# Substitutions in a nanobody against a bacterial calcineurin-like phosphoesterase domain-containing protein

The target was a bacterial calcineurin-like phosphoesterase domain-containing protein: MLNMTFPLPVHLQKSKFLLMQLPVYFISDIHLMLNYDEQEKNRQEKLFQFMDSVAQSGGTLFIIGDLYDFYFEYKHVIPKVYFPLYQKLYSLKNTGVEIHFITGNHDHWTMDFMNQTLSTKVYFDDVSLEIHGKRFYMTHGDGILSWDRGYRLLKAVIRNKLFIWLYRWIHPTIGYGIANAISKRGRHYEHSREYNEKVLKELRIFTETIAADGHDYVLTGHYHQACIENVNGGKLVVLGDWLQYFSYAVFDGNDIELKFWEENA

The starting nanobody, numbered sequentially rather than by an antibody scheme, was: QLQLVESGGGLVQAGGSLRLSCTASGSINSMGWFRQGPGKEREFVAVINRNGSGNYYVDSVKGRFTISRDNAKNTLYLQMNSLKSEDTAVYYCAAKLKGRQENDNYWGKGTRVTVSS

Modelled complex:
Amino acid sequence: MLNMTFPLPVHLQKSKFLLMQLPVYFISDIHLMLNYDEQEKNRQEKLFQFMDSVAQSGGTLFIIGDLYDFYFEYKHVIPKVYFPLYQKLYSLKNTGVEIHFITGNHDHWTMDFMNQTLSTKVYFDDVSLEIHGKRFYMTHGDGILSWDRGYRLLKAVIRNKLFIWLYRWIHPTIGYGIANAISKRGRHYEHSREYNEKVLKELRIFTETIAADGHDYVLTGHYHQACIENVNGGKLVVLGDWLQYFSYAVFDGNDIELKFWEENA
Amino acid sequence: QLQLVESGGGLVQAGGSLRLSCTASGSINSMGWFRQGPGKEREFVAVINRNGSGNYYVDSVKGRFTISRDNAKNTLYLQMNSLKSEDTAVYYCAAKLKGRQENDNYWGKGTRVTVSS
């Protein structure tokens, strides 16, 4: 049995005096689907209504992983099924909203499209930022669980440059078909109360570790739970998803709140 | 290359007022003010979104300071009223360029505000 969870990752980003438009909004685990049927269209319209409210505020939007159910970019090719989202993000950036995207385990394989065309800052690892005197640690959260060593190995393989290069040689229709089948299997599950409590226990321990390094807030996705709680030394925010919860966090310059989207907003 | 030029600092008695200005030489998205007091780290003071909404202030200056911007002149203002000795600091203008998502701000050289008792 391990006596420790794992060592803290090296932060890709640490900025002490970052100017940021307020409020700051956080969402995760949208999982835009590769099958764009009427049900998916209606779900995306809810997301776009939320993005309209972000545009009204003029603030900042962070997307903390798994925006797409699967996103794999080629030098000259992007997945066309997500065009409604591309259009929405393009419109959102033109309002002056600052957009940040931390890749998740379903959409790590971006190239330059989101950054260059959609003016979206893309991060390939955890992010540490100071906003209005508060220190934020943002992670998609995949690979945190102490018992999930098999996943951590898988993560290392699918992020390997040689693996990515080899996969890029597969015909895109076949490659997306494989990924879609895998993604559908991964989404179909129910977790017991006991499992969910074990996950939260690990996230609290992780949050205590990060808070000891001077962070006020730890934001995570991946686990499809929506909650916010004080943990010794900091605050844990689990962002939920846009499948079941339609939840988001808002930082108003003073403190952070977890909210649930209501269609009449 | 973005340049930010602050002005309006000076010596003022407690209870007095000053108006800081910051003129930018480029296409600007967000703008704000930071300050650094003697022996202290630089701290956030106020921010204003590009669209003029979402004015936010650190608690110690709420009700006393007003941030505004004139996008036609590409200029940021900070109206400081009811000044206290603790407001003594070098005030820095900060900005981000339009269309760029960088992790760092562009900074002005700062303007000194001294509040005497």

All structures and effects described here come from computed predictions of the interface, not from measurements.

Variant 1. Ser30Thr, Asn49Val and Gly99Tyr together lowered predicted affinity sharply, and the starting nanobody remained the template, the design on which further substitutions were made. Binder Ser30 had hydrogen-bonded to target Glu98, while binder Asn49 had bonded to the target backbone at Leu22, Ser57 and Gly58. A valine side chain cannot make such bonds, but the variant had no reliable binding pose from which to assign a cause.

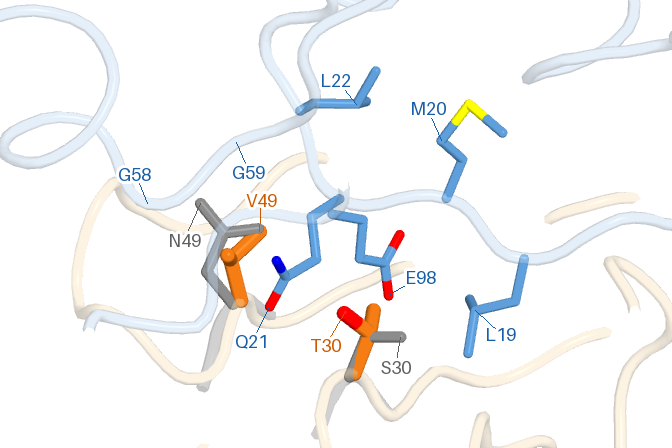
Asn49Val and Ser30Thr, overlaid on the template's pose near target Gln21, Leu22 and Glu98, with old side chains gray, new ones orange and target residues blue. In every panel, a dashed line is a polar contact in that particular model; the discussion ignores those that don't recur across predictions.

Variant 2. With Ser30Thr and Asn105Tyr, predicted affinity fell steeply. Binder Asn105 had hydrogen-bonded to the target backbone at Phe17 and Leu19, a close approach that a tyrosine ring may not allow. No dependable complex was predicted, and Ser30Thr, shared with variant 1, could equally have been responsible.

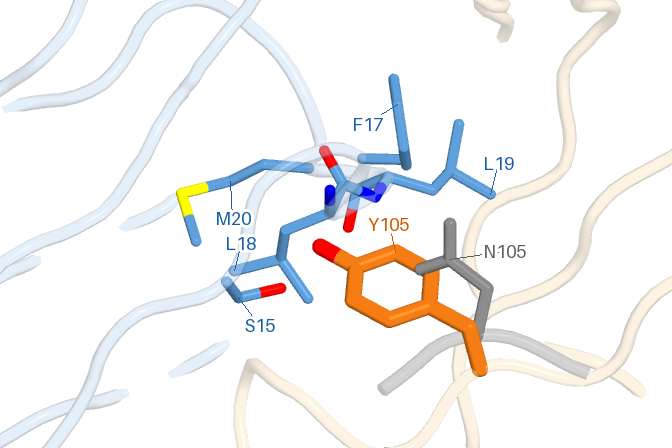
Asn105Tyr, overlaid on the template's pose beside target Phe17, Leu18 and Leu19.

Variant 3. Pairing Ser30Asn with Gly32Tyr caused a large fall in predicted affinity. Binder Ser30 had rested against target Gln21, and binder Gly32 had grazed target Leu19. There may have been no room for a ring in place of glycine, although the variant's placement was too uncertain to show this.

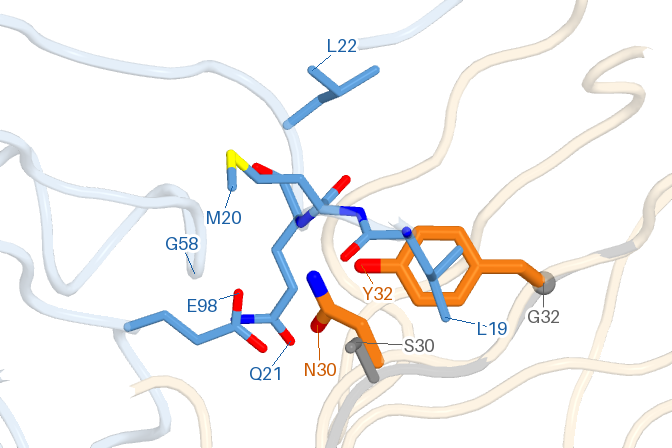
Ser30Asn and Gly32Tyr, overlaid on the template's pose near target Leu19, Gln21 and Glu98.

Variant 4. Gly54Lys and Ala95Tyr sent predicted affinity far below the template's. The small original residues had only brushed target Leu22 and Leu19, respectively, so there was little direct contact to lose. Added bulk may have disturbed the interface or the nanobody itself, but no credible pose emerged to explain the result.

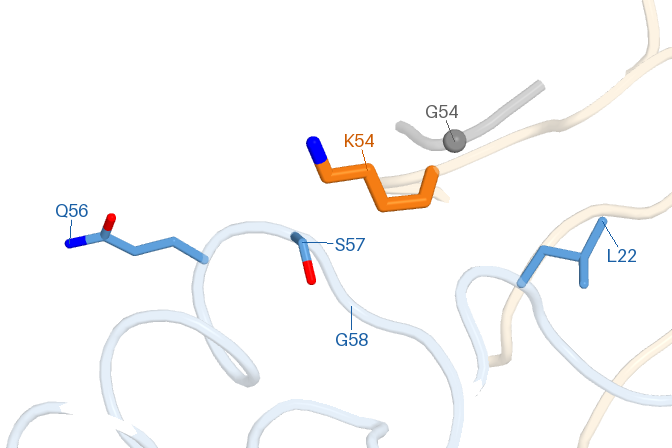
Gly54Lys near target Leu22, Gln56, Ser57 and Gly58.

Variant 5. Asn29Thr, Ser30Met and Tyr56Gln left predicted affinity about the same, and the template was retained. Binder positions 29 and 30 lost their hydrogen bonds to target Glu98, but the longer, nonpolar Met30 lay along target Leu19, Met20 and Gln21. Binder position 56 exchanged target Leu22 for Gly253 and Asn254. The new packing may have offset the hydrogen bonds lost here and elsewhere.

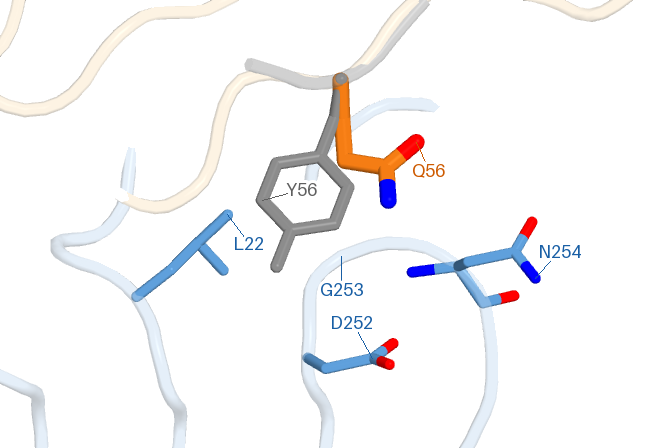
Tyr56Gln near target Leu22, Gly253 and Asn254, with the template overlaid on the variant's pose.

Variant 6. With Gly52Asn and Asn105Thr, predicted affinity rose, and this variant became the template. Binder Thr105, compact and carrying both a hydroxyl and a methyl group, kept the backbone hydrogen bond and packing at target Leu19 but not the bond to Phe17. Binder Asn52 made no consistent contact. The pose shifted, bringing binder Phe34 against target His132 and binder Phe44 against target Leu22 and Gly253, while binder Asn29 lost its hydrogen bonds. The added aromatic packing may explain the gain, which belonged to the pair jointly.

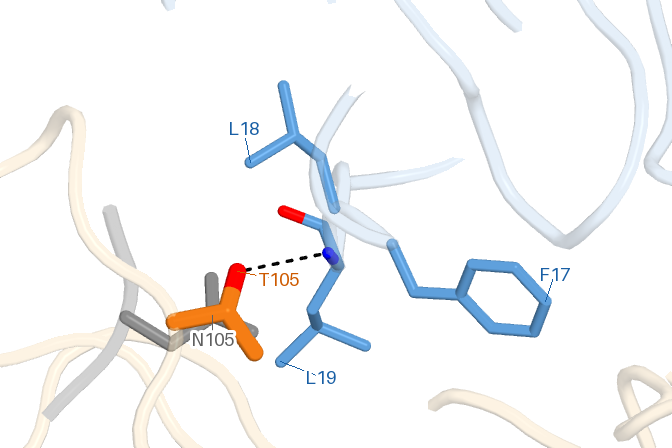
Asn105Thr beside target Phe17, Leu18 and Leu19.

Variant 7. Val47Ser and Asp104Trp greatly reduced predicted affinity. Binder Val47 had nestled among target Leu19, Leu22 and His132, a largely nonpolar patch that a small, polar serine would probably cover poorly. Binder Asp104 had hardly reached target Lys16. Without a trustworthy pose, the effect of the bulky tryptophan remained unclear.

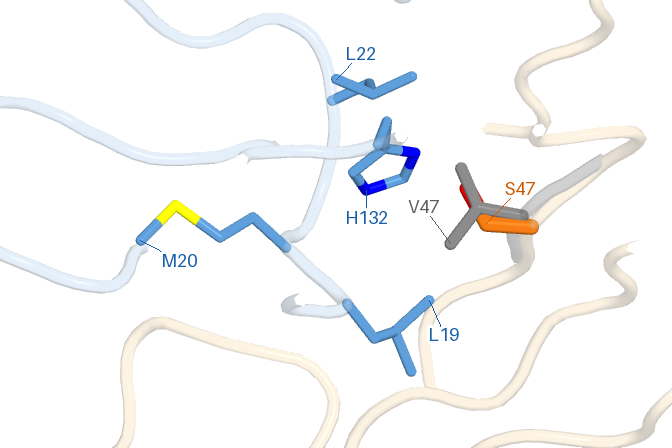
Val47Ser, overlaid on the template's pose among target Leu19, Leu22 and His132.

Variant 8. After Asn49Tyr and Tyr56Leu, predicted affinity dropped steeply. In the template, binder Asn49 had bonded to the backbone of target Leu22, and binder Tyr56 had covered target Leu22 and Pro23. The variant had no convincing pose; crowding at position 49 and the loss of the ring at 56 were both plausible causes.

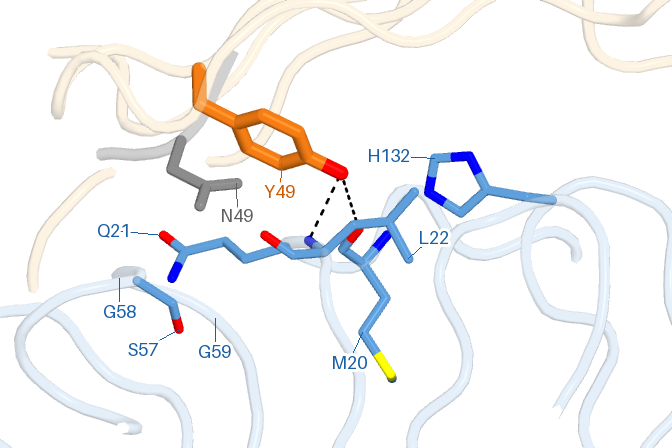
Asn49Tyr near target Gln21, Leu22, Ser57 and Gly58.

Variant 9. Asn29Leu, Arg50Val and Asn51Gly raised predicted affinity, and all three were carried forward. Binder Asn29 had been left without a stable partner, whereas Leu29 lay against target Gln21 and Glu98, whose methylene groups offer some nonpolar surface. Binder positions 50 and 51 withdrew from the target, giving up Arg50's contacts with target Gln21 and Gly96. In the shifted pose, binder Asn103 met target Leu18 and binder Asp104 formed a salt bridge with target Lys16. Together these gains apparently outweighed the losses.

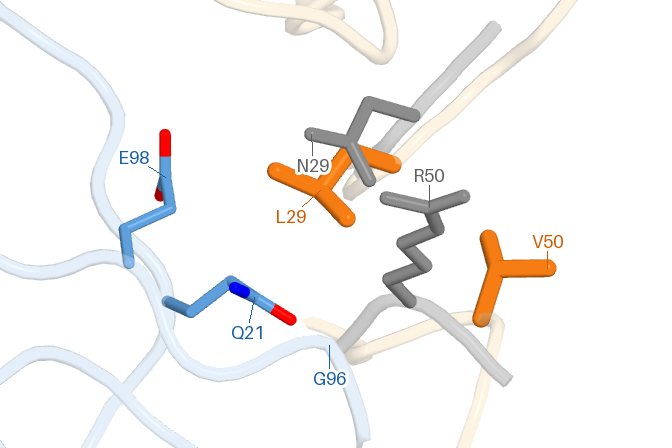
Arg50Val and Asn29Leu near target Gln21, Gly96 and Glu98.

Variant 10. Combining Asn52Gly, Lys96Tyr and Asn103Tyr brought a large fall in predicted affinity. Binder Tyr96 touched more of the target than lysine had, but offered target Glu98 a neutral hydrogen bond in place of a salt bridge. Binder Tyr103 lost the bond to target Tyr123, and Gly52 lacked the bond that Asn52 had by then formed with the target backbone at Ser57. The new contacts seemingly could not replace these polar pairings.

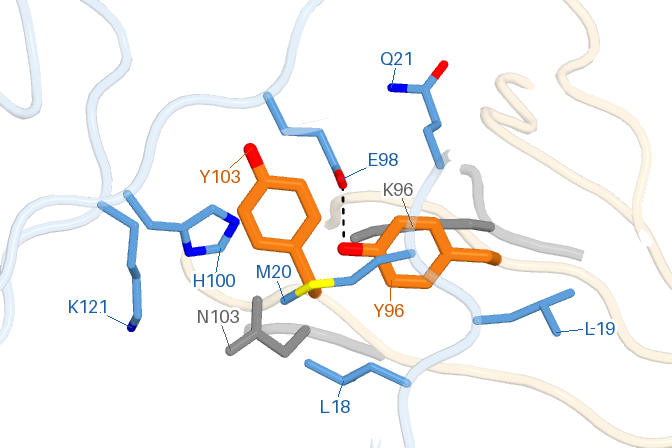
Asn103Tyr and Lys96Tyr near target Leu18, Leu19, Glu98 and His100.

Variant 11. Val47Trp with Arg100Thr lowered predicted affinity. Binder Trp47 touched target Leu19, Leu22 and His132, as valine had, but binder Phe44 lost contact with that histidine, and binder Tyr57 and Asp59 lost their backbone bonds to target Asn254. The large indole may have displaced these neighbours. The shorter binder Thr100 also lacked arginine's hydrogen bonds to target Asn115, Gln116 and Ser119, so either substitution could have mattered.

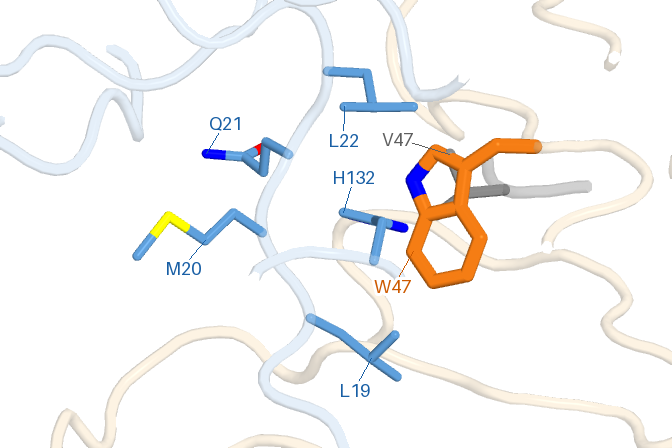
Val47Trp among target Leu19, Leu22 and His132.

Variant 12. With Asn49Leu and Arg100Asn, predicted affinity fell sharply, and no reliable pose was found. Leucine resembles asparagine in size but lacks the amide that had bonded to the backbone of target Leu22. This suggested a need for polarity at binder position 49, although removing Arg100 may also have contributed.

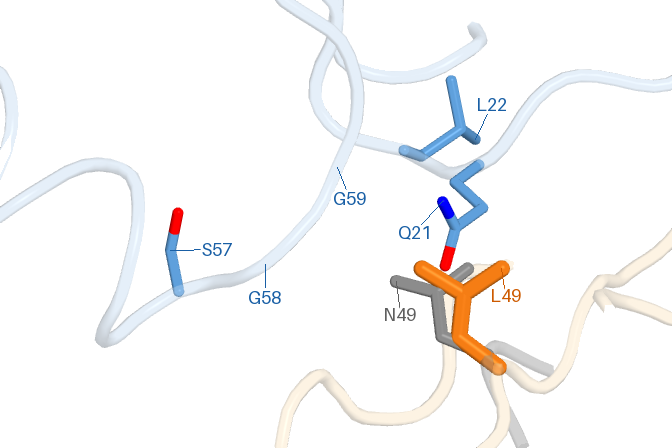
Asn49Leu, overlaid on the template's pose near target Gln21, Leu22 and Gly58.

Variant 13. Gly54Asn and Asp104Glu produced a rise in predicted affinity and gave a new template. Where glycine had made no lasting contact, binder Asn54 hydrogen-bonded to the target backbone at Gln56 and Ser57. Binder Asn49 regained its bonds to target Ser57 and Gly58, and binder Asn52 added one to target Gln56. Amides suit the exposed backbone at the end of a helix, as here. Binder Glu104 lost the salt bridge to target Lys16, so the asparagine network was the likelier source of the gain, though neither substitution was tested alone.

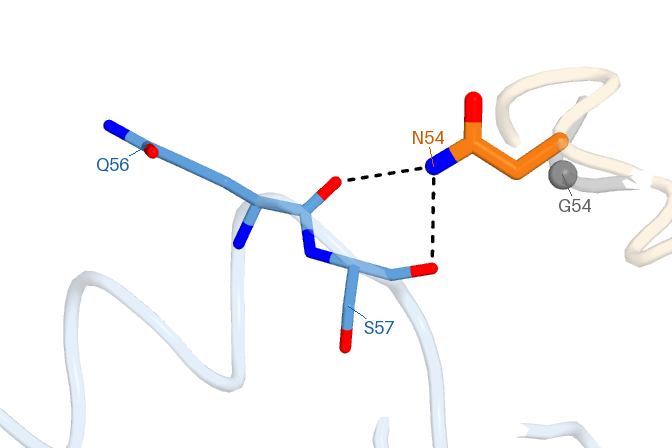
Gly54Asn beside target Gln56 and Ser57.

Variant 14. Lys96Tyr and Asn103Tyr, this time with binder Asn52 intact, cut predicted affinity severely. The pose shifted, and both the salt bridge to target Glu98 and the hydrogen bond to target Tyr123 disappeared, as in variant 10. The tyrosine pair was therefore sufficient for a large fall, although the share of each remained unknown.

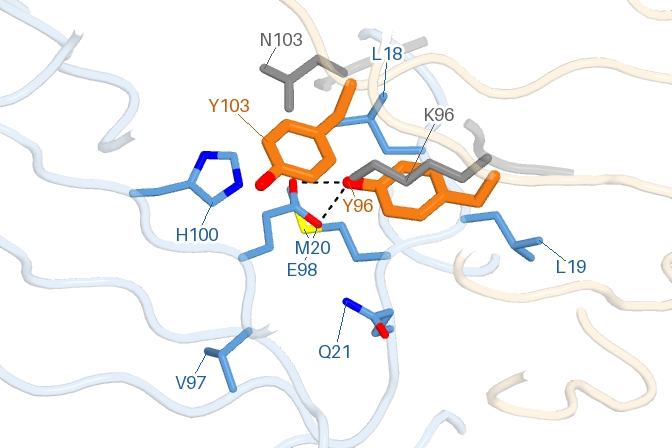
Lys96Tyr and Asn103Tyr near target Leu19, Met20 and Glu98.

Variant 15. Asn49Arg and Thr105Ala led to a steep decline in predicted affinity. Both original side chains had bonded to the target backbone, around Leu22 and Leu19 respectively. Alanine has no hydroxyl, and arginine was probably too long to stand in for asparagine, but the complex was too uncertain to confirm either explanation.

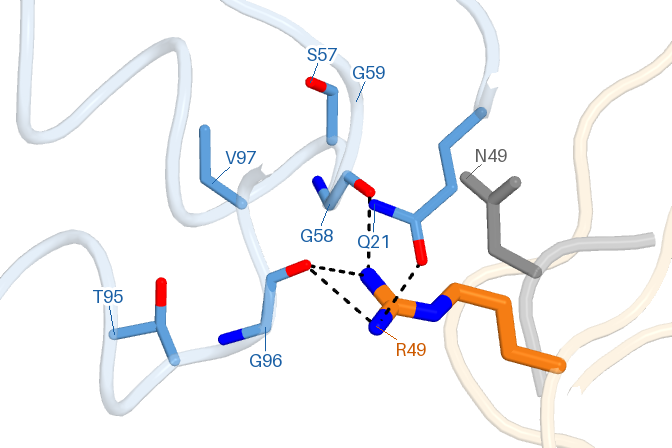
Asn49Arg near target Gln21, Ser57, Gly58 and Gly96.

Variant 16. With Asn49Thr and Asn103Ile, predicted affinity was far lower. Binder Thr49 only skimmed target Gln21 and Leu22 and made none of asparagine's bonds, suggesting that reach mattered as well as polarity. Binder Ile103 found nonpolar partners in target Leu18 and Leu129 but could not hydrogen-bond to target Tyr123.

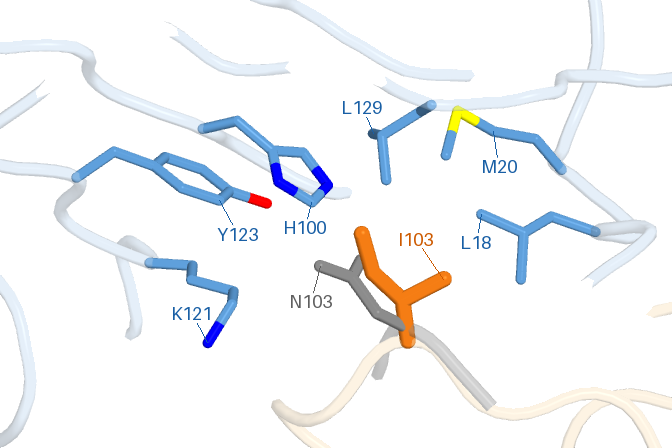
Asn103Ile near target Leu18, Tyr123 and Leu129.

Variant 17. Asn49Ser and Thr105Leu lowered predicted affinity greatly, leaving the template unchanged. Serine was probably too short to bridge the target backbone at Leu22, Ser57 and Gly58, and leucine lacked threonine's hydroxyl for bonding to target Leu19. With no dependable pose, both explanations remained inferences.

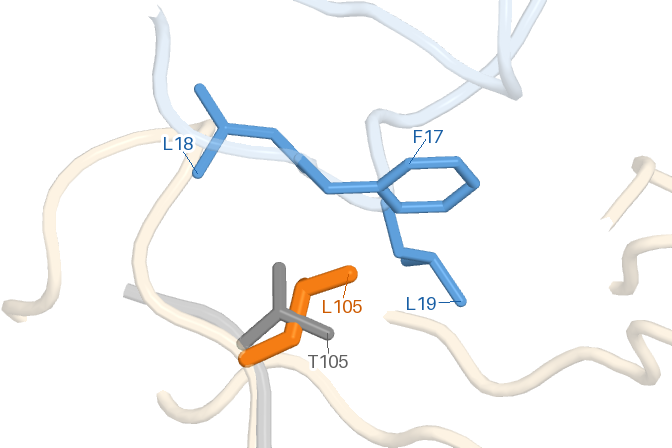
Thr105Leu, overlaid on the template's pose beside target Phe17, Leu18 and Leu19.

The best design overall was variant 13, with predicted affinity far above that of the start and a confidently modelled interface. It carried Asn29Leu, Arg50Val, Asn51Gly, Gly52Asn, Gly54Asn, Asp104Glu and Asn105Thr: QLQLVESGGGLVQAGGSLRLSCTASGSILSMGWFRQGPGKEREFVAVINVGNSNNYYVDSVKGRFTISRDNAKNTLYLQMNSLKSEDTAVYYCAAKLKGRQENETYWGKGTRVTVSS

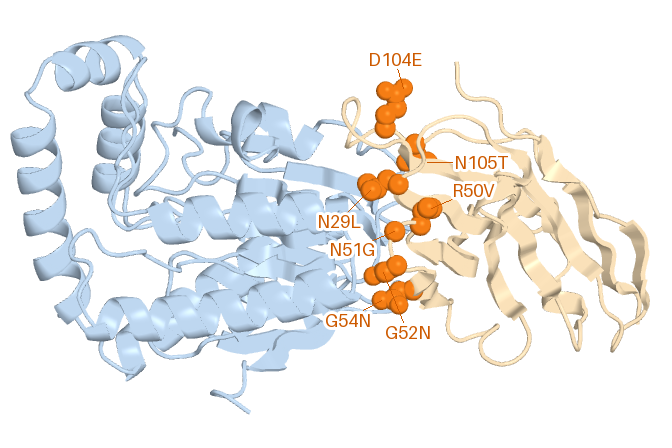
The whole final complex, with the target pale blue, the binder pale orange and side chains that differ from the start as orange spheres.

For this target, the predictions favored a nonpolar centre bordered by compact hydrogen-bonding side chains. Binder Phe34, Phe44, Val47, Tyr56 and Trp107 covered the target surface formed by Phe17, Leu19, Leu22, Pro23 and His132, while binder Leu29 lay against target Gln21 and Glu98. Asparagines at binder positions 49, 52 and 54 engaged the target backbone from Gln56 to Gly58. Binder Thr105 bonded to the backbone of target Leu19, binder Asn103 bonded to target Tyr123, and binder Lys96 supplied a positive charge for target Glu98.

The predictions disfavored every variant that replaced binder Asn49, along with those carrying serine or tryptophan at 47, paired tyrosines at 96 and 103, or tyrosine, alanine or leucine at 105. Variants that put large aromatic rings in place of small, marginally contacting residues also fared poorly. Because substitutions always came in groups, these preferences were inferred from combinations and were not established for any single position.